User: The target is a Mn-dependent transcriptional regulator of the DtxR family, from Lactobacillales.

Target sequence: MTPIQEKYLLAIEQISFQNEIVKNSQIASFLNVKPSSVTEMVERLSANGMVNCVAYKGIVLTDKGNRELEIVKKRWQIMTNFLKNQLDCSEIEIENIMEEFIQIKNPVFLKKLNSHIKNTNVAY

Starting nanobody, numbered sequentially: EVQLVESGGGLVQAGGSLRLSCAASGFDFSLSLLGWYRQAPGKQRVVVASINPLGMKLYPDSVKGRFTISRDNAKNTVYLQMNSLKPEDTAVYYCAKNAGSSPSDLHWGQGTQVTVSS

Structure prediction before any mutation:
């Protein structure tokens, strides 16, 4: 999945915490993106089996979508935590760096990065 | 053994402010989606704020602009700053975390009473 697809899944999960069924307008407002962009992305996520459309109501995460989200949340948090707490990056710097940094998906790197964070301080 | 302990509730005049705290333990706090719910007398619990591991925040329209959720991962604590309080905000406020993929699969604290007098 692309970083933007992962951000959509994170948003859908959080909106579903408030509303079991998620509407495209809620996604657009939450991510501050155009409704047409949401429609296109939801179609891609549905085609990949990450979400299902519920007639007249909106979308819900699938079991596959939720399993993928667990992996995504861990990767995003590890990398964000490293930038914030070990490199002392500001929120703006984190946003800019993460556009490139998050594309690193090598599991060996992620495992070693997480272990390094834990060894230098209490895990986040 | 997930524990969520709310504090900071009380009686406040309309237009006033109150800050709730939720001390958490028994789970990986930094990876958790956390929220505040409230239950008014005779009504169902409804969400009033949520915050994900990346710090993304979400509010229903009824409290947007008045309530602010925040988290402190170093202290395993989530906060709710409530400003411009109205009598309709009177409720028991609960800290919650998701336990799974279903919205009904939540861990709850014991709640803290907030009463807003006119």
């Amino acid at each position: 999945m692309t970083p933007i697809q992962e951000k959509y899944l994170l948003a859908i999960e959080q909106i579903s915490f408030q509303n079991e069924i998620v509407k495209n307008s809620q996604i657009a407002s939450f991510l501050n993106v155009k409704p047409s962009s949401v429609t296109e992305m939801v179609e891609r996520l549905s085609a990949n089996g990450m979400v299902n459309c519920v007639a007249y109501k909106g979308i819900v995460l699938t079991d596959k979508g939720n399993r993928e989200l667990e992996i995504v949340k861990k990767r995003w948090q590890i990398m964000t935590n490293f930038l914030k707490n070990q490199l002392d990056c500001s929120e703006i710097e984190i946003e800019n760096i993460m556009e490139e940094f998050i594309q690193i998906k090598n599991p060996v790197f992620l495992k070693k990065l997480n272990s390094h964070i834990k060894n230098t301080n209490v895990a986040y | 053994e997930v524990q969520l302990v709310e504090s900071g509730g009380g009686l406040v005049q309309a237009g006033g402010s109150l800050r709730l705290s939720c001390a958490a333990s028994g789970f990986d706090f930094s990876l958790s989606l956390l929220g505040w719910y409230r239950q008014a007398p005779g009504k169902q619990r409804v969400v009033v704020a949520s915050i994900n591991p990346l710090g993304m925040k979400l509010y229903p329209d009824s409290v947007k602009g008045r309530f602010t959720i925040s988290r402190d991962n170093a202290k395993n604590t989530v906060y709710l700053q409530m400003n411009s309080l109205k009598p309709e905000d009177t409720a028991v406020y609960y800290c919650a975390k998701n336990a799974g993929s279903s919205p009904s699969d939540l861990h709850w604290g014991q709640g803290t009473q907030v009463t807003v007098s006119s």

Model: All the structures and binding effects discussed here are computed, not measured.

User: Does the binder edit S50K favour or disfavour binding to the target?

Model: It is predicted to disfavour binding strongly. S50, in CDR2, hydrogen bonds to target Q14, partly through backbone, and rests against target F17. With lysine there, the binder cannot be placed reliably on the target. The likely reason is that a long, charged side chain does not fit where serine sits so close to the target helix.

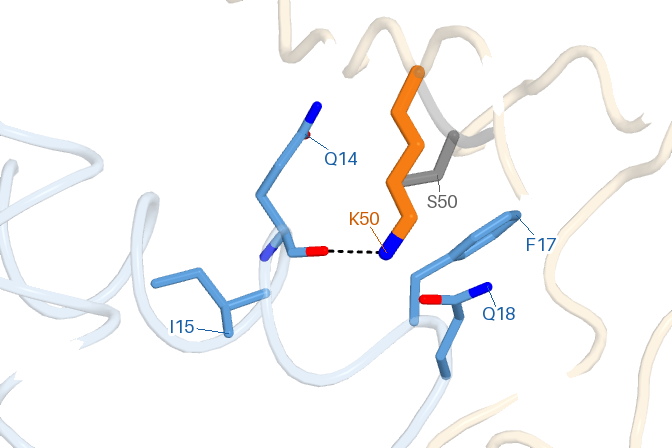
S50K is shown near target Q14, I15, F17 and Q18, with the old side chain gray, the new one orange and target residues blue. Here and below, any dashes link polar atoms that lie close in one sampled model; only those that persist from model to model count as bonds in the text.

User: Back on the starting sequence, is binding stronger or weaker with G35L?

Model: Stronger, by prediction. G35, in CDR1, hardly reaches target F17, whereas leucine packs against the ring. Binder P60 also gains contact with target Q18, although binder Y37 and S50 lose their contacts with F17, including Y37's hydrogen bond to its backbone. Filling the space beside the ring with a hydrophobic side chain seems to outweigh those losses. This mutant becomes the parent sequence.

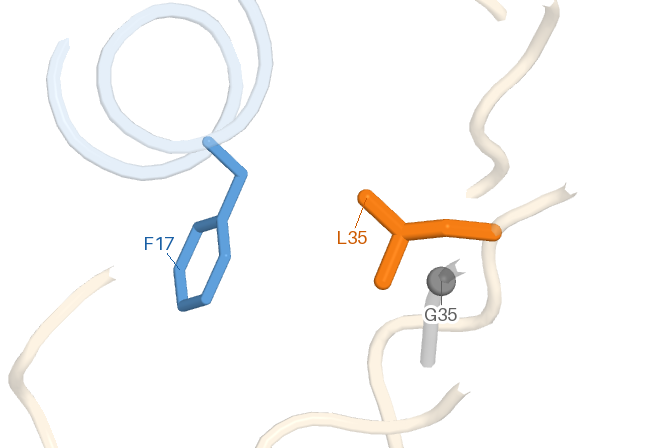
G35L is shown beside target F17.

User: Does L58T compromise recognition of the target?

Model: Yes, predicted recognition is severely compromised. L58, in CDR2, lies against target Q14, I15, Q18 and F30. Threonine still touches this patch, but trades packing on Q18 for a hydrogen bond. Binder L54, N98 and P103 also lose contact with target L10, F17 and S16, respectively. A short, polar side chain branched next to the backbone probably fits the patch poorly, and L58 stays.

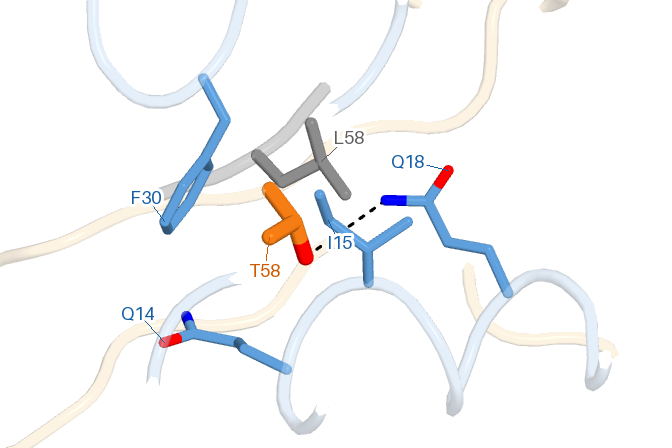
L58T is shown among target Q14, I15, Q18 and F30.

User: How does L35P alter the way the binder recognises the target?

Model: Modelled recognition worsens. Proline still touches target F17, and that ring gains binder V47 as a neighbour while losing binder N98, so the contacts alone explain little. Proline may cover the ring less well or disturb the binder's strand, since it lacks a backbone NH. The parent sequence keeps L35.

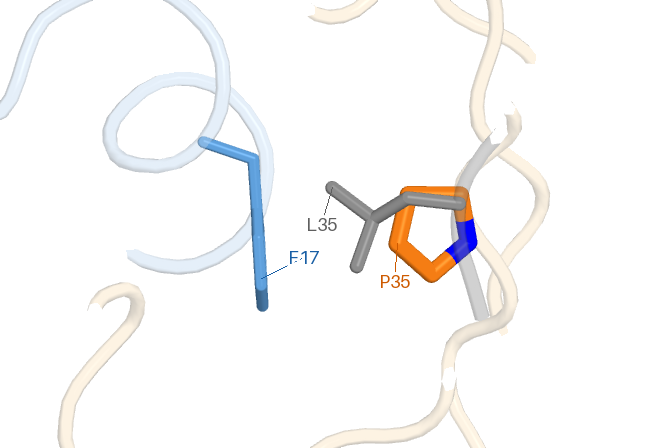
L35P is shown next to target F17.

User: Is S30R favourable or unfavourable for binding?

Model: It is predicted to be favourable. S30, in CDR1, has no consistent contact with the target. Arginine reaches across to target T80 and I94 and forms a salt bridge with target E91, so its length and charge plausibly both help. Binder L31 and P53 also come against target W76, and binder M56 against target K7. S30R joins G35L in the parent sequence.

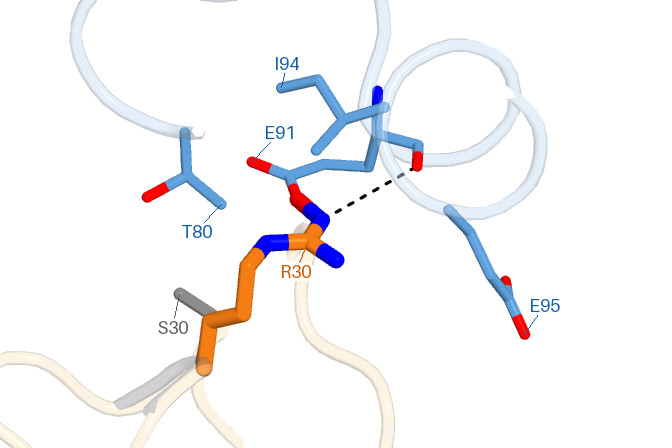
S30R is shown with target T80, E91, I94 and E95, with the old binder laid onto the new pose.

User: Which word fits the L58V mutant's binding, stronger or weaker?

Model: Much weaker, as computed. Valine keeps leucine's contacts with target Q14 and F30 but no longer reaches I15 or Q18. Binder M56 replaces L54 against target L10, binder L31 leaves target W76, and the hydrogen bond from binder D28 to target Q77 disappears. Valine is shaped like threonine and also does badly, which suggests that being hydrophobic is not enough without leucine's shape. The edit is dropped.

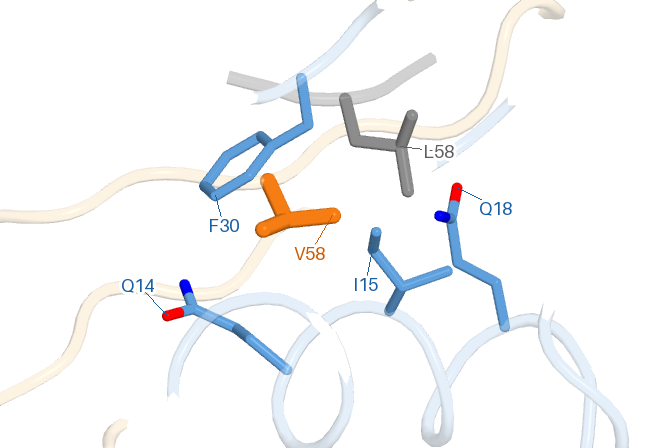
L58V is shown with target Q14, I15, Q18 and F30.

User: Does recognition suffer with R30N?

Model: Yes, it is expected to suffer. Asparagine only grazes target W76, giving up arginine's salt bridge with target E91 and its packing against T80 and I94. Like the original serine, it is neutral and apparently too short to use that patch. R30 stays.

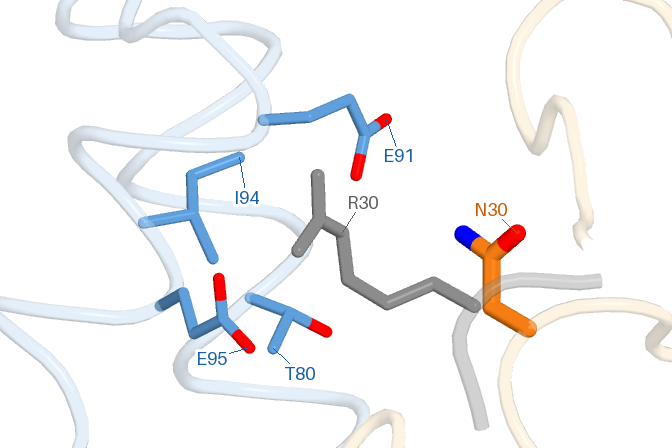
R30N is shown with target T80, E91, I94 and E95.

User: What does L35H do to recognition?

Model: Predicted recognition worsens. Histidine meets target F17 as leucine does, while binder L33 gains contact with target E13 and binder P60 loses contact with target Q18. As with proline, merely touching F17 is not sufficient. A flexible aliphatic side chain probably suits this space better than a flat, polar ring, and the parent sequence retains leucine.

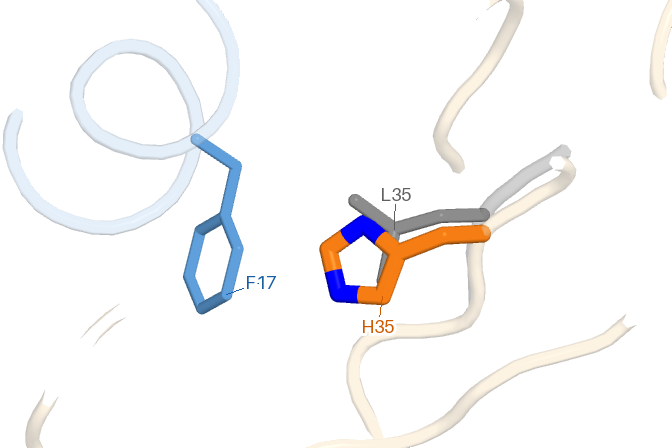
L35H is shown beside target F17.

User: Does N98H favour or disfavour binding?

Model: It does neither in the predictions. N98, in CDR3, lies against target F17, and histidine keeps that contact while adding a hydrogen bond to target E13. The new bond may only repay the cost of taking these polar groups away from water. The parent sequence is unchanged.

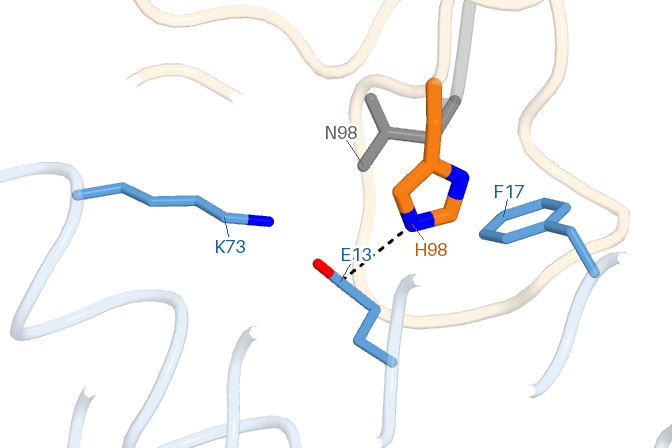
N98H is shown with target E13, F17 and K73.

User: Is the P53L mutant a stronger or a weaker binder?

Model: It is predicted to be stronger. P53, in CDR2, touches target W76, and leucine extends that contact to target L10. Covering more of this hydrophobic patch is the likely benefit, even though binder P60 loses contact with target Q18. P53L is carried forward alongside S30R and G35L.

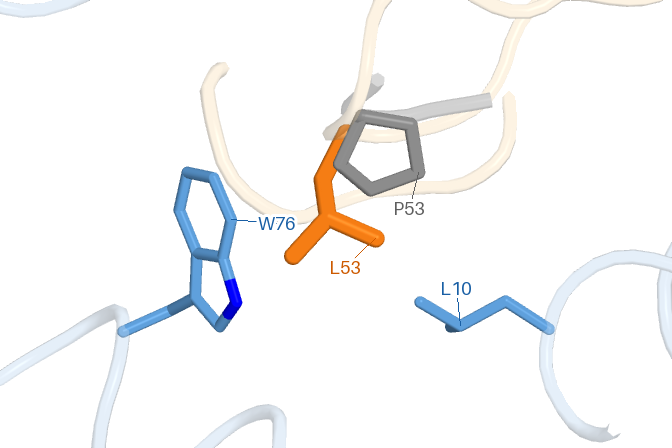
P53L is shown with target L10 and W76.

User: Is recognition compromised by N52L?

Model: Yes, modelled recognition is greatly compromised. N52, in CDR2, both hydrogen bonds to target Q14 and packs against it, whereas leucine finds no lasting contact. The binder shifts, losing the bond from its D28 to target Q77, and its R30 moves away from target T80 and K84. The asparagine amide probably helps hold the binder in register on Q14, which a nonpolar side chain of similar size cannot do. N52 stays.

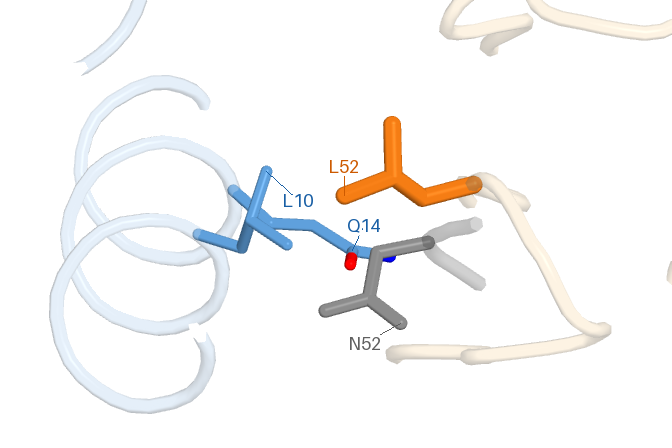
N52L is shown with target L10 and Q14.

User: How does L53D change recognition of the target?

Model: Recognition is predicted to worsen sharply. Leucine's packing against target L10 and W76 is lost, aspartate finds no stable partner, and the binder adopts a different pose. Proline and leucine both offer this patch a nonpolar surface, whereas a carboxylate is presumably too costly to bury there. The parent sequence keeps L53.

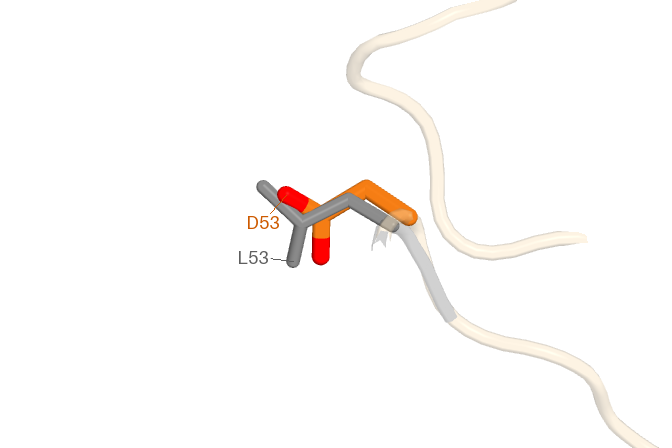
L53D is shown with the old binder laid onto the new pose and no target residue close enough to draw.

User: Does S50T work for or against binding?

Model: Neither, as predicted binding is about the same. Threonine preserves serine's hydrogen bonds to target Q14 and adds some packing against it. Taken with the lysine mutant, this suggests that the position suits a small hydroxyl side chain, with room for a methyl group but no clear gain from it. S50 is retained.

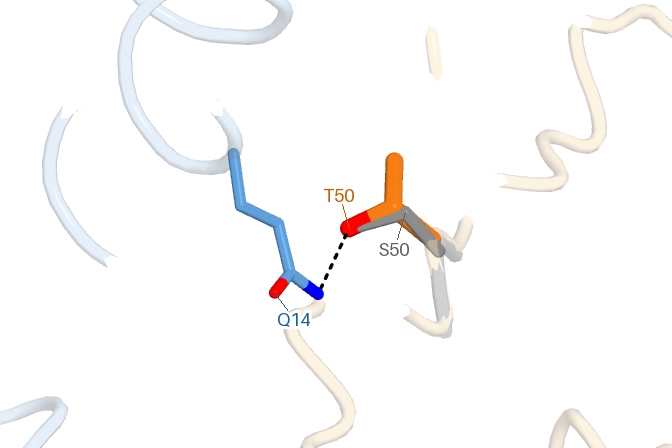
S50T is shown beside target Q14.

User: For L54V, is binding stronger or weaker?

Model: Neither; computed binding is about equal. Valine at this CDR2 position touches target L10 and W76 just as leucine does, although neighbouring binder L53 loses contact with L10. A smaller hydrophobic residue seems adequate here, unlike at position 58. With no gain, the parent sequence keeps L54.

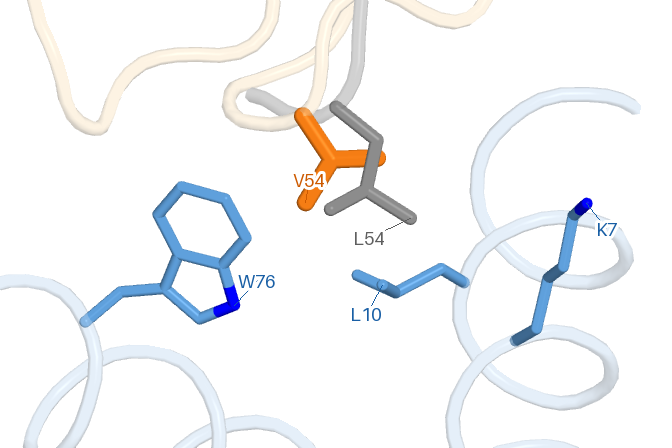
L54V is shown with target K7, L10 and W76.

User: Does Y59L impair recognition of the target?

Model: No, predicted recognition is essentially unaffected. Tyrosine and leucine at this CDR2 position both only brush target Q18, so the side chain probably contributes little to the interface. Binder L58 regains contact with Q18, without an evident benefit. Y59 stays.

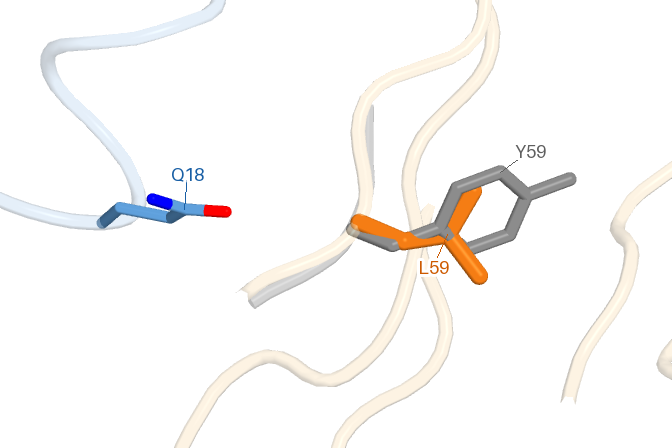
Y59L is shown near target Q18.

User: How does L58N affect the way the binder recognises the target?

Model: Modelled recognition worsens. In the current parent sequence, L58 rests against target Q14, I15 and F30. Asparagine keeps Q14 and F30 and hydrogen bonds to target Q18, but loses I15, and binder D28 loses its bond to target Q77. The setback is milder than those of threonine and valine against their own parent sequences, perhaps because asparagine branches at the same point as leucine, though it lacks the nonpolar surface. L58 is kept.

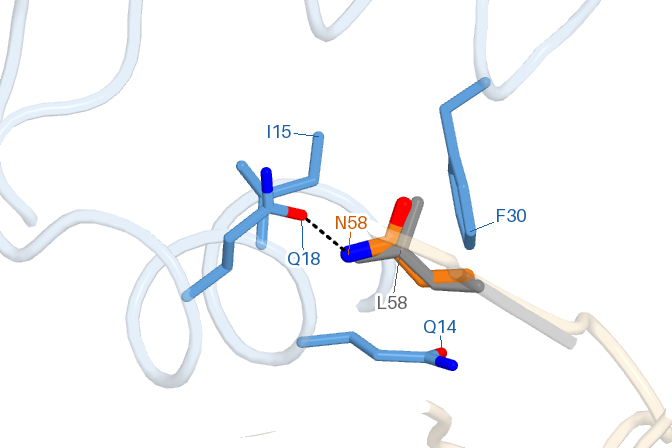
L58N is shown among target Q14, I15, Q18 and F30.

User: Which design is best overall?

Model: It is the one carrying S30R, G35L and P53L, which is predicted to bind far better than the starting nanobody and has a confidently modelled interface.

Final sequence: EVQLVESGGGLVQAGGSLRLSCAASGFDFRLSLLLWYRQAPGKQRVVVASINLLGMKLYPDSVKGRFTISRDNAKNTVYLQMNSLKPEDTAVYYCAKNAGSSPSDLHWGQGTQVTVSS

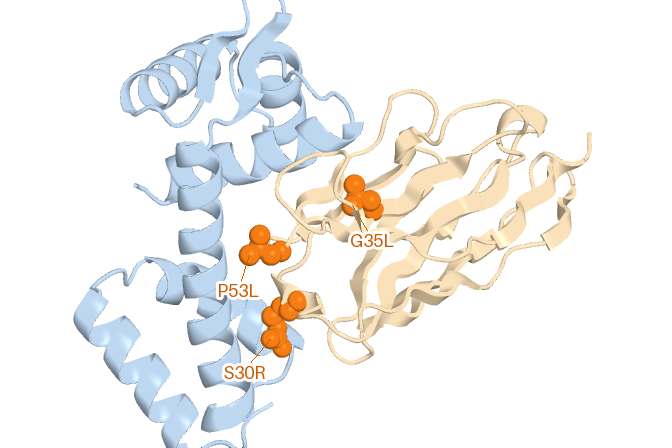
The whole final complex is shown with the target pale blue, the binder pale orange and the side chains that differ from the start as orange spheres.

User: What does this target want from a binder?

Model: The predictions favour a snug polar fit around target Q14, flanked by hydrophobic packing. At that centre, the binder does best with serine or threonine at 50 and asparagine at 52, which hydrogen bond to Q14. Around it, they favour leucine at binder position 35 against target F17, at 58 against target I15 and F30, and at 53 against target L10 and W76, with either leucine or valine at 54. At the edge, arginine at binder position 30 has the reach and charge to pair with target E91.

The binder edits the predictions penalise most are a long, charged residue at 50, a nonpolar replacement at 52, a negative charge at 53 and short, beta-branched residues at 58. Proline or histidine at 35 and asparagine at 30 or 58 are also unfavourable. An added hydrogen bond brings no predicted gain at 98 and does not make up for losing leucine at 58, so the favoured approach is to preserve the bonds to target Q14 and fill the nearby hydrophobic patches with side chains of matching shape.